# Designing a minibinder for a Sphingobium peptidase A2 domain-containing protein

The target is a peptidase A2 domain-containing protein from Sphingobium.

Target sequence: MLVARGSVENRQVIVKIGFQPFVPEAMDVRPSPTMLEIPVHEYRALVDTGAQRTCLCRNVIAQQGLRHHGKRPIQNVHGVERHYLYWVQMGFFCESLSSLNDGPGQATYFGTEQPTEVIDIADNYWFDAIIGMDFLSQTDFRMDREGTFSIRVD

Starting binder sequence: GFRQIGSADPDFKEMVARMRAAMEEHPFTPEERRELRRYVRAFRRTNRRLERAKARGGDGDEEVKRLIARLPRLFNEFIYRLYEFLRELARRRQ

Structure prediction before any mutation:
Amino acid sequence: MLVARGSVENRQVIVKIGFQPFVPEAMDVRPSPTMLEIPVHEYRALVDTGAQRTCLCRNVIAQQGLRHHGKRPIQNVHGVERHYLYWVQMGFFCESLSSLNDGPGQATYFGTEQPTEVIDIADNYWFDAIIGMDFLSQTDFRMDREGTFSIRVD
Amino acid sequence: GFRQIGSADPDFKEMVARMRAAMEEHPFTPEERRELRRYVRAFRRTNRRLERAKARGGDGDEEVKRLIARLPRLFNEFIYRLYEFLRELARRRQ
């Protein structure tokens, strides 16, 4: 069972994520370079079930050297804004914990085989990314009354 | 579905071997291969600097943190350049 778990912070679900670039043309190349295990920089993501699209802050995009594949007007509740579009492969850092191994587990990054098309958003001091329903709908997300959340990917 | 696509403690020698294998799988020109090798060398050089910085100041050192953050970017730049050359190769066949 592969689960990202944590505690709700100030009524916000913040989860550790990682991602790497995805190039759609790579689906036809064997072996695909995007299937290589790489060092993944850990980021803080706000889980937002009210967001349809997953978003990355601009400082994350710059730090990772991501290249956009287009720009599109995106409708939100207050109007239309133009956003750059990026293909990424995203996932959660899942800790493999056992009752027999009580120390901190090795962080193991699990991501979708299908790419996520994300947009850029302005930087802030609280989180690096927003995880929207485009990604969450592929998971089992639970939050309990004790302020614990889990995101199961299997 | 979901699968493992990354690690917090990757084997960098294995990663370099995989980068080389990916670029050697295709009939790139000598010039294209030279450019791709520049990215591989930059990745290896950055990893060696990281190892030396860890030996001097440990994992909490500011230089160590900066170098750890740089490795994914160097890999990503290699991936983008590789696919630029793959697209050019496909175009030449038309």

All structures and effects on binding described here come from computational prediction, not from laboratory experiments.

## The binder's N-terminal loop and third helix

What happens when binder Gln4, in the N-terminal loop, changes to Leu?

Prediction: The replacement is neutral. Gln4 rests against target Thr108 and Phe110, whereas Leu keeps only Phe110, a natural hydrophobic partner. Binder Ser7 gains a backbone hydrogen bond with target Ile38, but the starting sequence remains the working design.

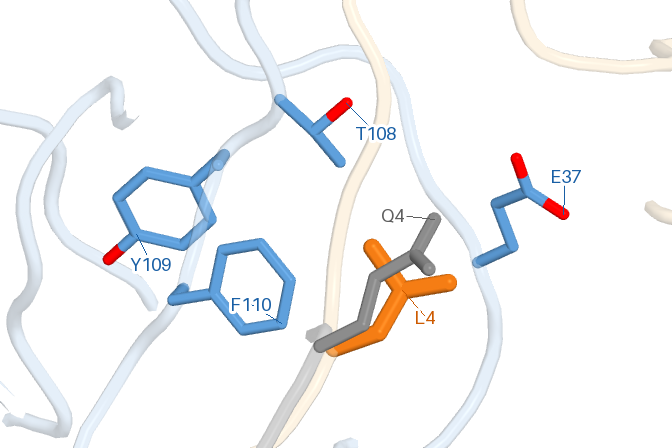
Gln4 to Leu near target Thr108, Tyr109 and Phe110, with the old side chain in gray, the new one in orange and target residues in blue. Throughout, dashed lines are the polar contacts of just the one model drawn; only those that persist from model to model count as bonds in the text.

How does the binder fare with Phe2 to Lys in the loop and Arg73 to Asp in helix 3?

Prediction: The modelled interface deteriorates sharply, and no reliable bound arrangement emerges. In the working design, Phe2 lies against target Gly111, Thr112, Phe135, Gln138 and Val153, while Arg73 hydrogen-bonds to the target Ala62 backbone and touches Gln64 and Gly65. Putting a charge on a partly hydrophobic patch and reversing another charge could each contribute. Both replacements are dropped.

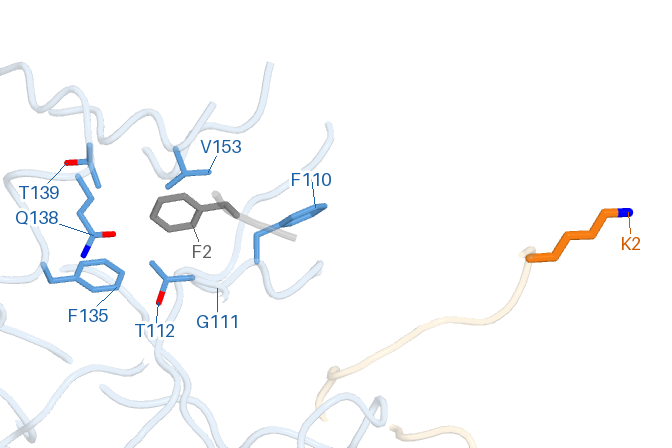
Phe2 to Lys, laid onto the earlier pose, with target Gly111, Thr112, Phe135 and Val153.

What follows from Glu84 to Asp in helix 3?

Prediction: This design is superior by the score and becomes the working design. Both acids form a salt bridge with target Arg67, and binder Ser7 now makes backbone hydrogen bonds with target Ile38 and Val40. The shorter acid may hold the same charge pair with less flexibility, though the contacts do not show how it affects the loop.

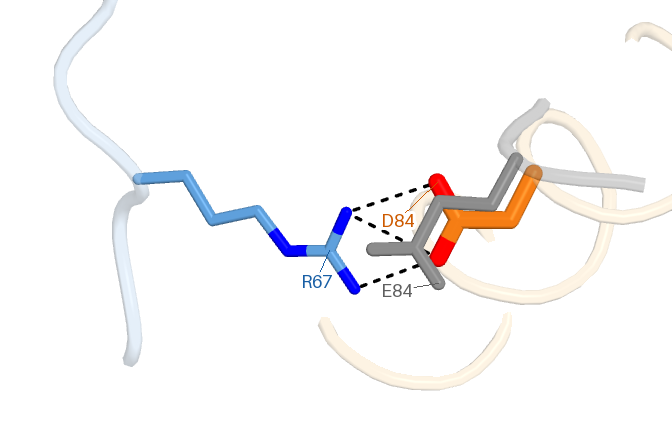
Glu84 to Asp beside target Arg67.

## Binder position 2 and the helices

What is the effect of Gly1 to Glu together with Phe2 to Tyr?

Prediction: The pair is neutral and is not kept. Glu1 retains the hydrogen bond with target Glu113, which uses only backbone atoms. Tyr2 still covers target Gly111, Thr112 and Val153, but trades Phe135, Gln138 and Thr139 for Leu2 and Phe110. Binder Arg3 gains a salt bridge with target Glu113, while binder Ile5 leaves target Gln89 and Tyr109. These gains and losses may cancel.

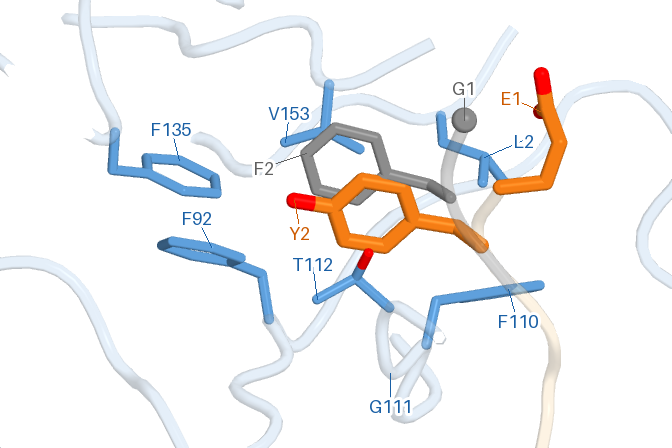
Phe2 to Tyr and Gly1 to Glu, with target Leu2, Phe110, Thr112, Phe135 and Val153.

How do Phe12 to His in helix 1 and Arg81 to Lys in helix 3 affect the design?

Prediction: The score is essentially unchanged, so the working design stands. Neither Phe12 nor His12 touches the target consistently. Arg81 sits near the similarly charged target Arg67, whereas Lys81 has no lasting partner. Any relief of repulsion brings no evident benefit in this pair.

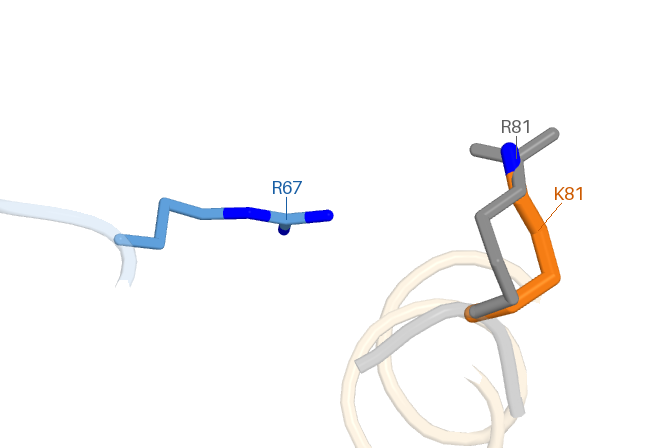
Arg81 to Lys near target Arg67.

What about Phe2 to Glu with Leu82 to Ala in helix 3?

Prediction: The modelled interaction gets weaker, and the binder shifts position. Glu2 abandons the patch that Phe2 covers, binder Arg3 loses target Gly111 and Glu113, and binder Gln4 loses target Phe110. Position 82 stays marginal, grazing target Met35 instead of Pro31. A new salt bridge from binder Arg18 to target Glu37 does not compensate. An acid may suit the Phe2 patch poorly, but Ala82 could share the blame. Neither is kept.

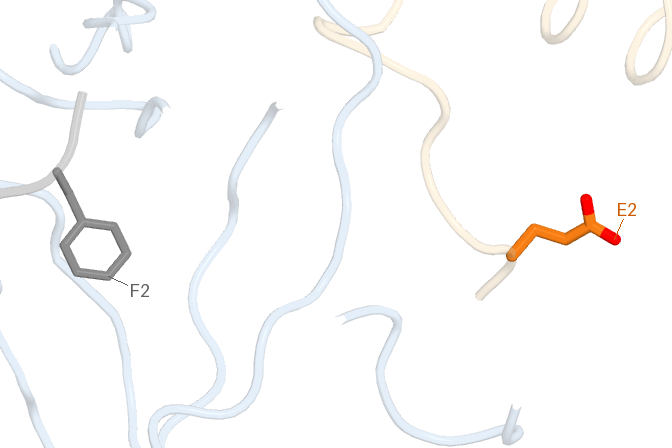
Phe2 to Glu, with the old binder laid onto the new pose and no target residue near enough to draw.

What happens when Phe2 to Tyr is paired with Tyr80 to Trp in helix 3?

Prediction: The design is inferior by the score and is set aside. Tyr80 fits against target Pro21, Val23, Leu66 and Arg67 and hydrogen-bonds to the Arg67 backbone. The bulkier Trp loses Leu66 and bonds to the Gly65 backbone instead. Tyr2 again leaves target Phe135, this time reaching Phe92 and the Val153 backbone, and binder Ser7 loses its bond with target Val40. Since Tyr2 is tolerated alongside Glu1, Trp80 is the likelier cause, though it is not tested alone.

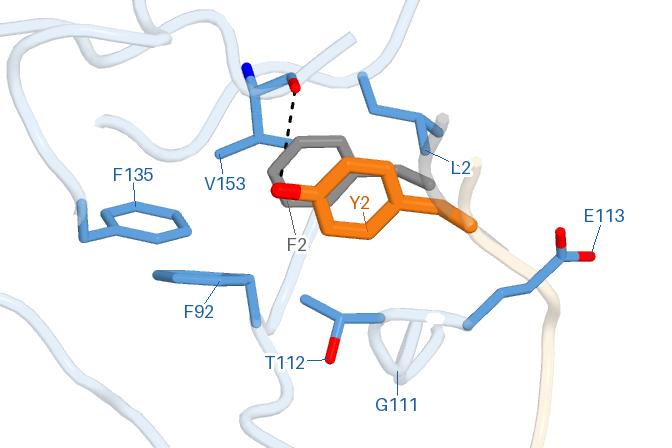
Phe2 to Tyr with target Leu2, Phe92, Thr112, Phe135 and Val153.

How does the design respond to Phe2 to Arg plus Met15 to Ile in helix 1?

Prediction: The combination is neutral and is not carried forward. Arg2 finds no stable partner, and binder Arg3 and Gln4 lose the same contacts as with Glu2. Met15 touches target Ile38 and Pro39, while Ile15 keeps only Ile38. The contacts do not explain this tolerance, which suggests that losing the Phe2 packing cannot alone account for the Lys2 and Glu2 outcomes.

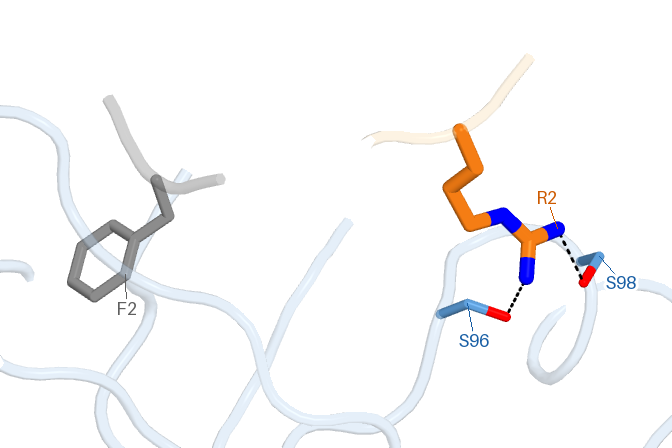
Phe2 to Arg near target Ser96 and Ser98, with the old binder laid onto the new pose.

## The middle of the loop and the target's Gln63–Gln64 surface

What do Gly6 to Phe in the loop and Arg73 to Gln do together?

Prediction: The modelled interface deteriorates, and both are discarded. Gly6 makes a backbone hydrogen bond with target Tyr109. Phe6 bonds to Thr108 instead and spreads its ring over target Gly18, Phe19, Gln20, Val40 and Tyr109. Gln73 keeps the packing of Arg73 on target Gln63 and Gln64 and adds hydrogen bonds to the Ala62 and Gln63 backbones. Despite these additions, binder Ser7 loses its bond with target Val40, so a disturbed loop may outweigh the extra contacts.

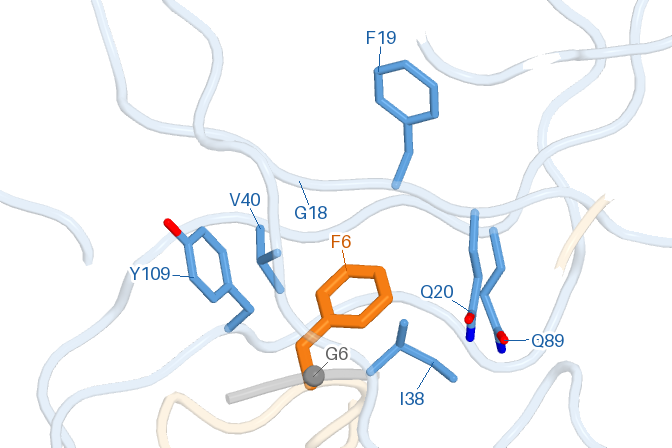
Gly6 to Phe with target Gly18, Phe19, Gln20, Val40 and Tyr109.

What results from Ile5 to Val in the loop with Asn76 to Lys in helix 3?

Prediction: The pair is strongly deleterious, leaving no dependable pose, and is rejected. Ile5 lies against target Gln89, Met90, Tyr109 and Gly111, with a backbone hydrogen bond to Tyr109. Asn76 touches target Pro21 and hydrogen-bonds to Gln64, including its backbone. Val offers less packing surface, and a long, charged Lys may not reproduce the compact amide's bonds. Either replacement could be responsible.

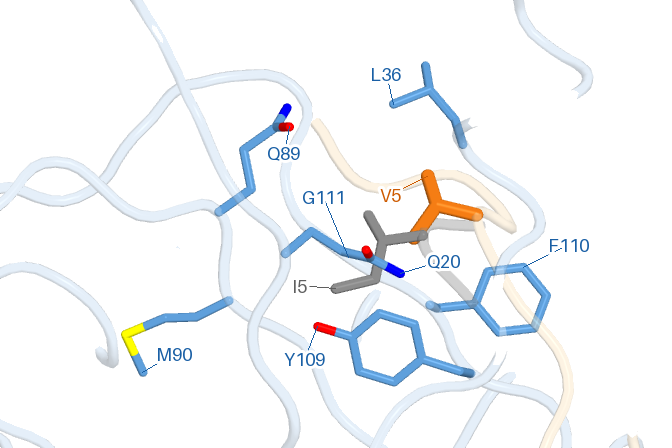
Ile5 to Val with target Gln89, Met90, Tyr109 and Gly111.

What does Arg73 to Val do on its own?

Prediction: The modelled interaction gets weaker, so Arg73 stays. Arg lies along target Gln63 and Gln64, whereas the short, branched Val only brushes Gln63. Binder Ser7 again loses its bond with target Val40. This polar surface seems to prefer a long side chain, although the Gln73 design suggests that reaching it may not be enough.

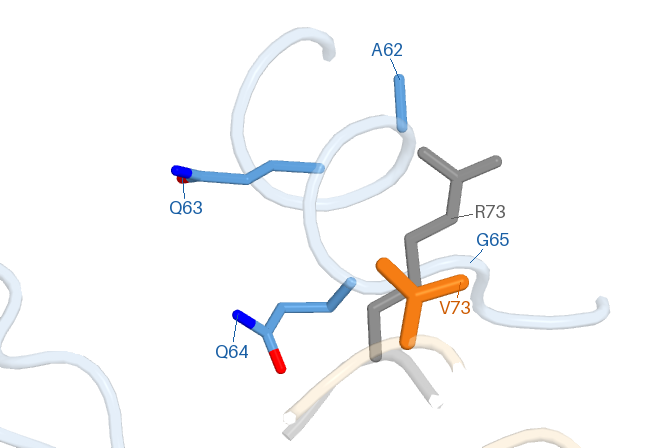
Arg73 to Val beside target Ala62, Gln63, Gln64 and Gly65.

How does Gly6 to Glu with Leu82 to Arg turn out?

Prediction: The design scores about level with the working design and is not adopted. Glu6 gives up the backbone bond with target Tyr109 and merely skims Leu36 and Glu37, while Arg82 loses the faint contact with target Pro31. Binder Phe2 sheds some packing, which a new salt bridge between binder Arg18 and target Glu37 may offset. Glycine is apparently not indispensable at position 6.

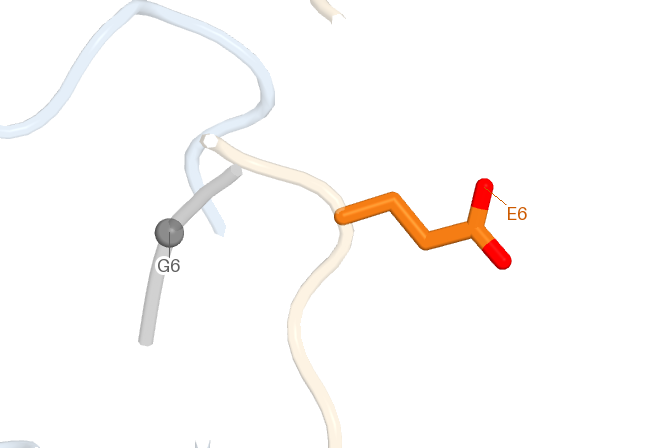
Gly6 to Glu, with the old binder laid onto the new pose and no target residue within drawing range.

What happens when Pro10 to Ser in the loop accompanies Arg73 to Gln?

Prediction: The design is far inferior by the score and is dropped. Pro10 sits against target Ile38 and Pro39, but Ser10 makes no lasting contact, and binder Ser7 loses its backbone bond with target Ile38. Gln73 bonds to the target Ala62 backbone and touches Gln63 but not Gln64. The rigid proline ring may both supply hydrophobic contact and steady the loop, though its role cannot be separated from that of position 73.

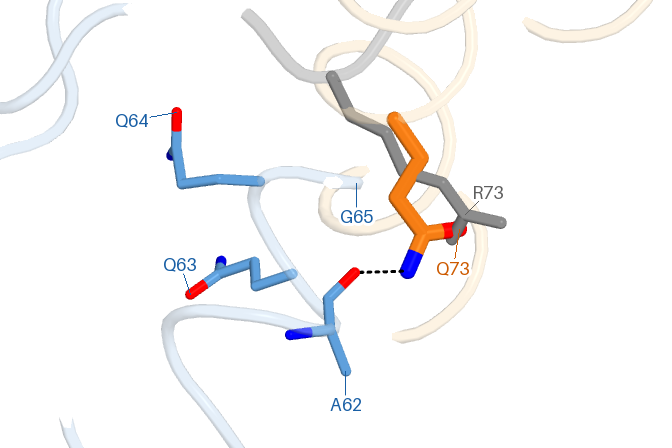
Arg73 to Gln beside target Ala62, Gln63, Gln64 and Gly65.

## Helix 3 and the surface around target His41

What comes of Pro72 to Ile and Ala90 to Lys, both in helix 3?

Prediction: The modelled interface improves, and this becomes the working design. Pro72 only grazes target Pro39, His41 and Gln64, whereas Ile packs against Pro39 and His41. Ala90 has no regular partner, while Lys90 just reaches the oppositely charged target Asp28. Binder Arg3 also gains a salt bridge with target Glu113, though binder Met15 loses target Ile38. Fuller packing, removal of a proline from a helix and charge attraction could all contribute.

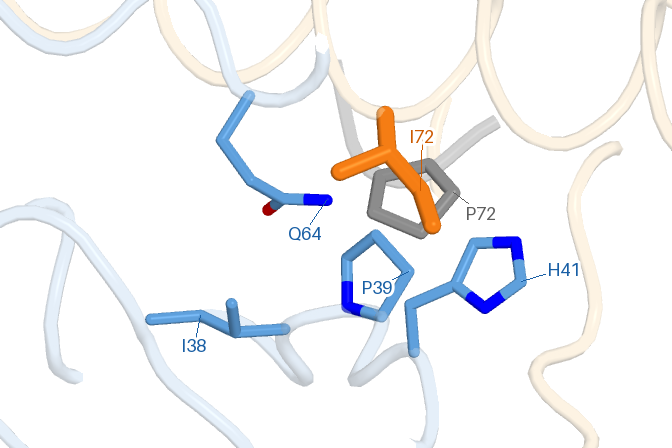
Pro72 to Ile with target Ile38, Pro39, His41 and Gln64.

How do Ala8 to Glu in the loop and Ala69 to Leu in helix 3 affect the interface?

Prediction: The pair is beneficial and is carried forward. Ala69 touches target Gln63, and the larger Leu extends to His41 as well. Ala8 lightly contacts target Val40 and Phe93, while Glu8 packs against Phe93 despite the like charge of nearby target Glu42. Binder Lys90 now forms a salt bridge with target Asp28, although binder Asn76 loses one hydrogen bond to target Gln64. Added packing plausibly explains the gain, but neither replacement can be credited separately.

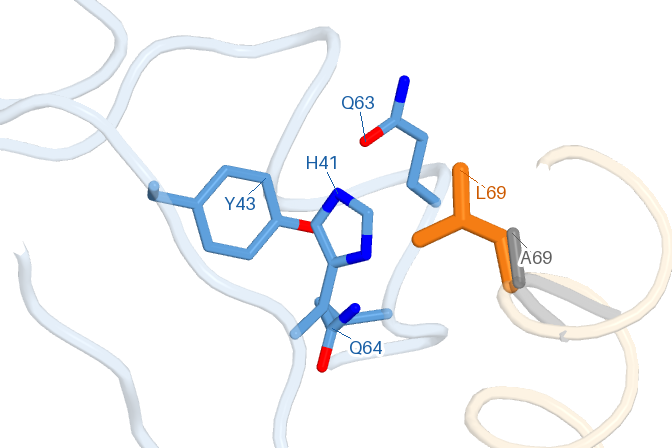
Ala69 to Leu with target His41, Tyr43, Gln63 and Gln64.

## The assembled interface

The best design overall carries Ala8 to Glu, Ala69 to Leu, Pro72 to Ile, Glu84 to Asp and Ala90 to Lys. It is far superior to the start by the score, and its interface is predicted with confidence.

Final binder sequence: GFRQIGSEDPDFKEMVARMRAAMEEHPFTPEERRELRRYVRAFRRTNRRLERAKARGGDGDEEVKRLILRLIRLFNEFIYRLYDFLRELKRRRQ

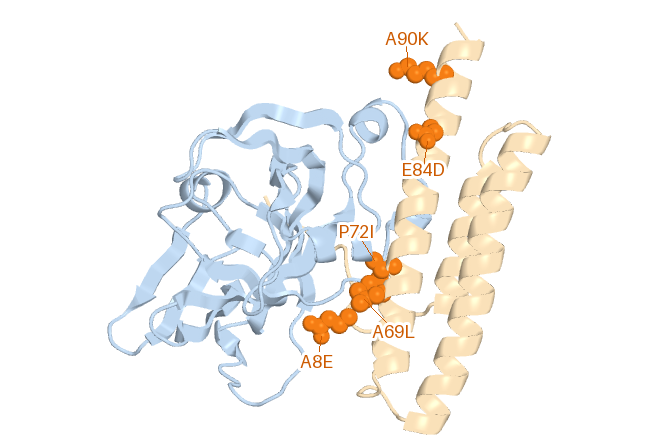
The final complex, with the target in pale blue, the binder in pale orange and side chains that differ from the start as orange spheres.

The predictions favor a binder loop that makes backbone hydrogen bonds with target Gly111 and Glu113, and through Ser7 with target Ile38 and Val40. Binder Phe2 covers the patch around target Phe135 and Val153, though it appears replaceable, and binder Pro10 rests on target Pro39.

Along helix 3, they favor sizeable aliphatic side chains at 69 and 72 against target His41, a long Arg73 over target Gln63 and Gln64, a compact Asn76 bonding to the target Gln64 backbone, and Tyr80 against target Pro21, Val23, Leu66 and Arg67. Complementary charges complete the interface: binder Asp84 with target Arg67, binder Arg87 with target Glu25, and binder Lys90 with target Asp28.

They disfavor shortening Arg73 to Val. On evidence from paired replacements only, they also advise caution with Asp or Gln at 73, Lys76, Trp80, Ala82, Lys or Glu at 2, Val5, Phe6 and Ser10, especially where a change disturbs the loop's backbone hydrogen bonds.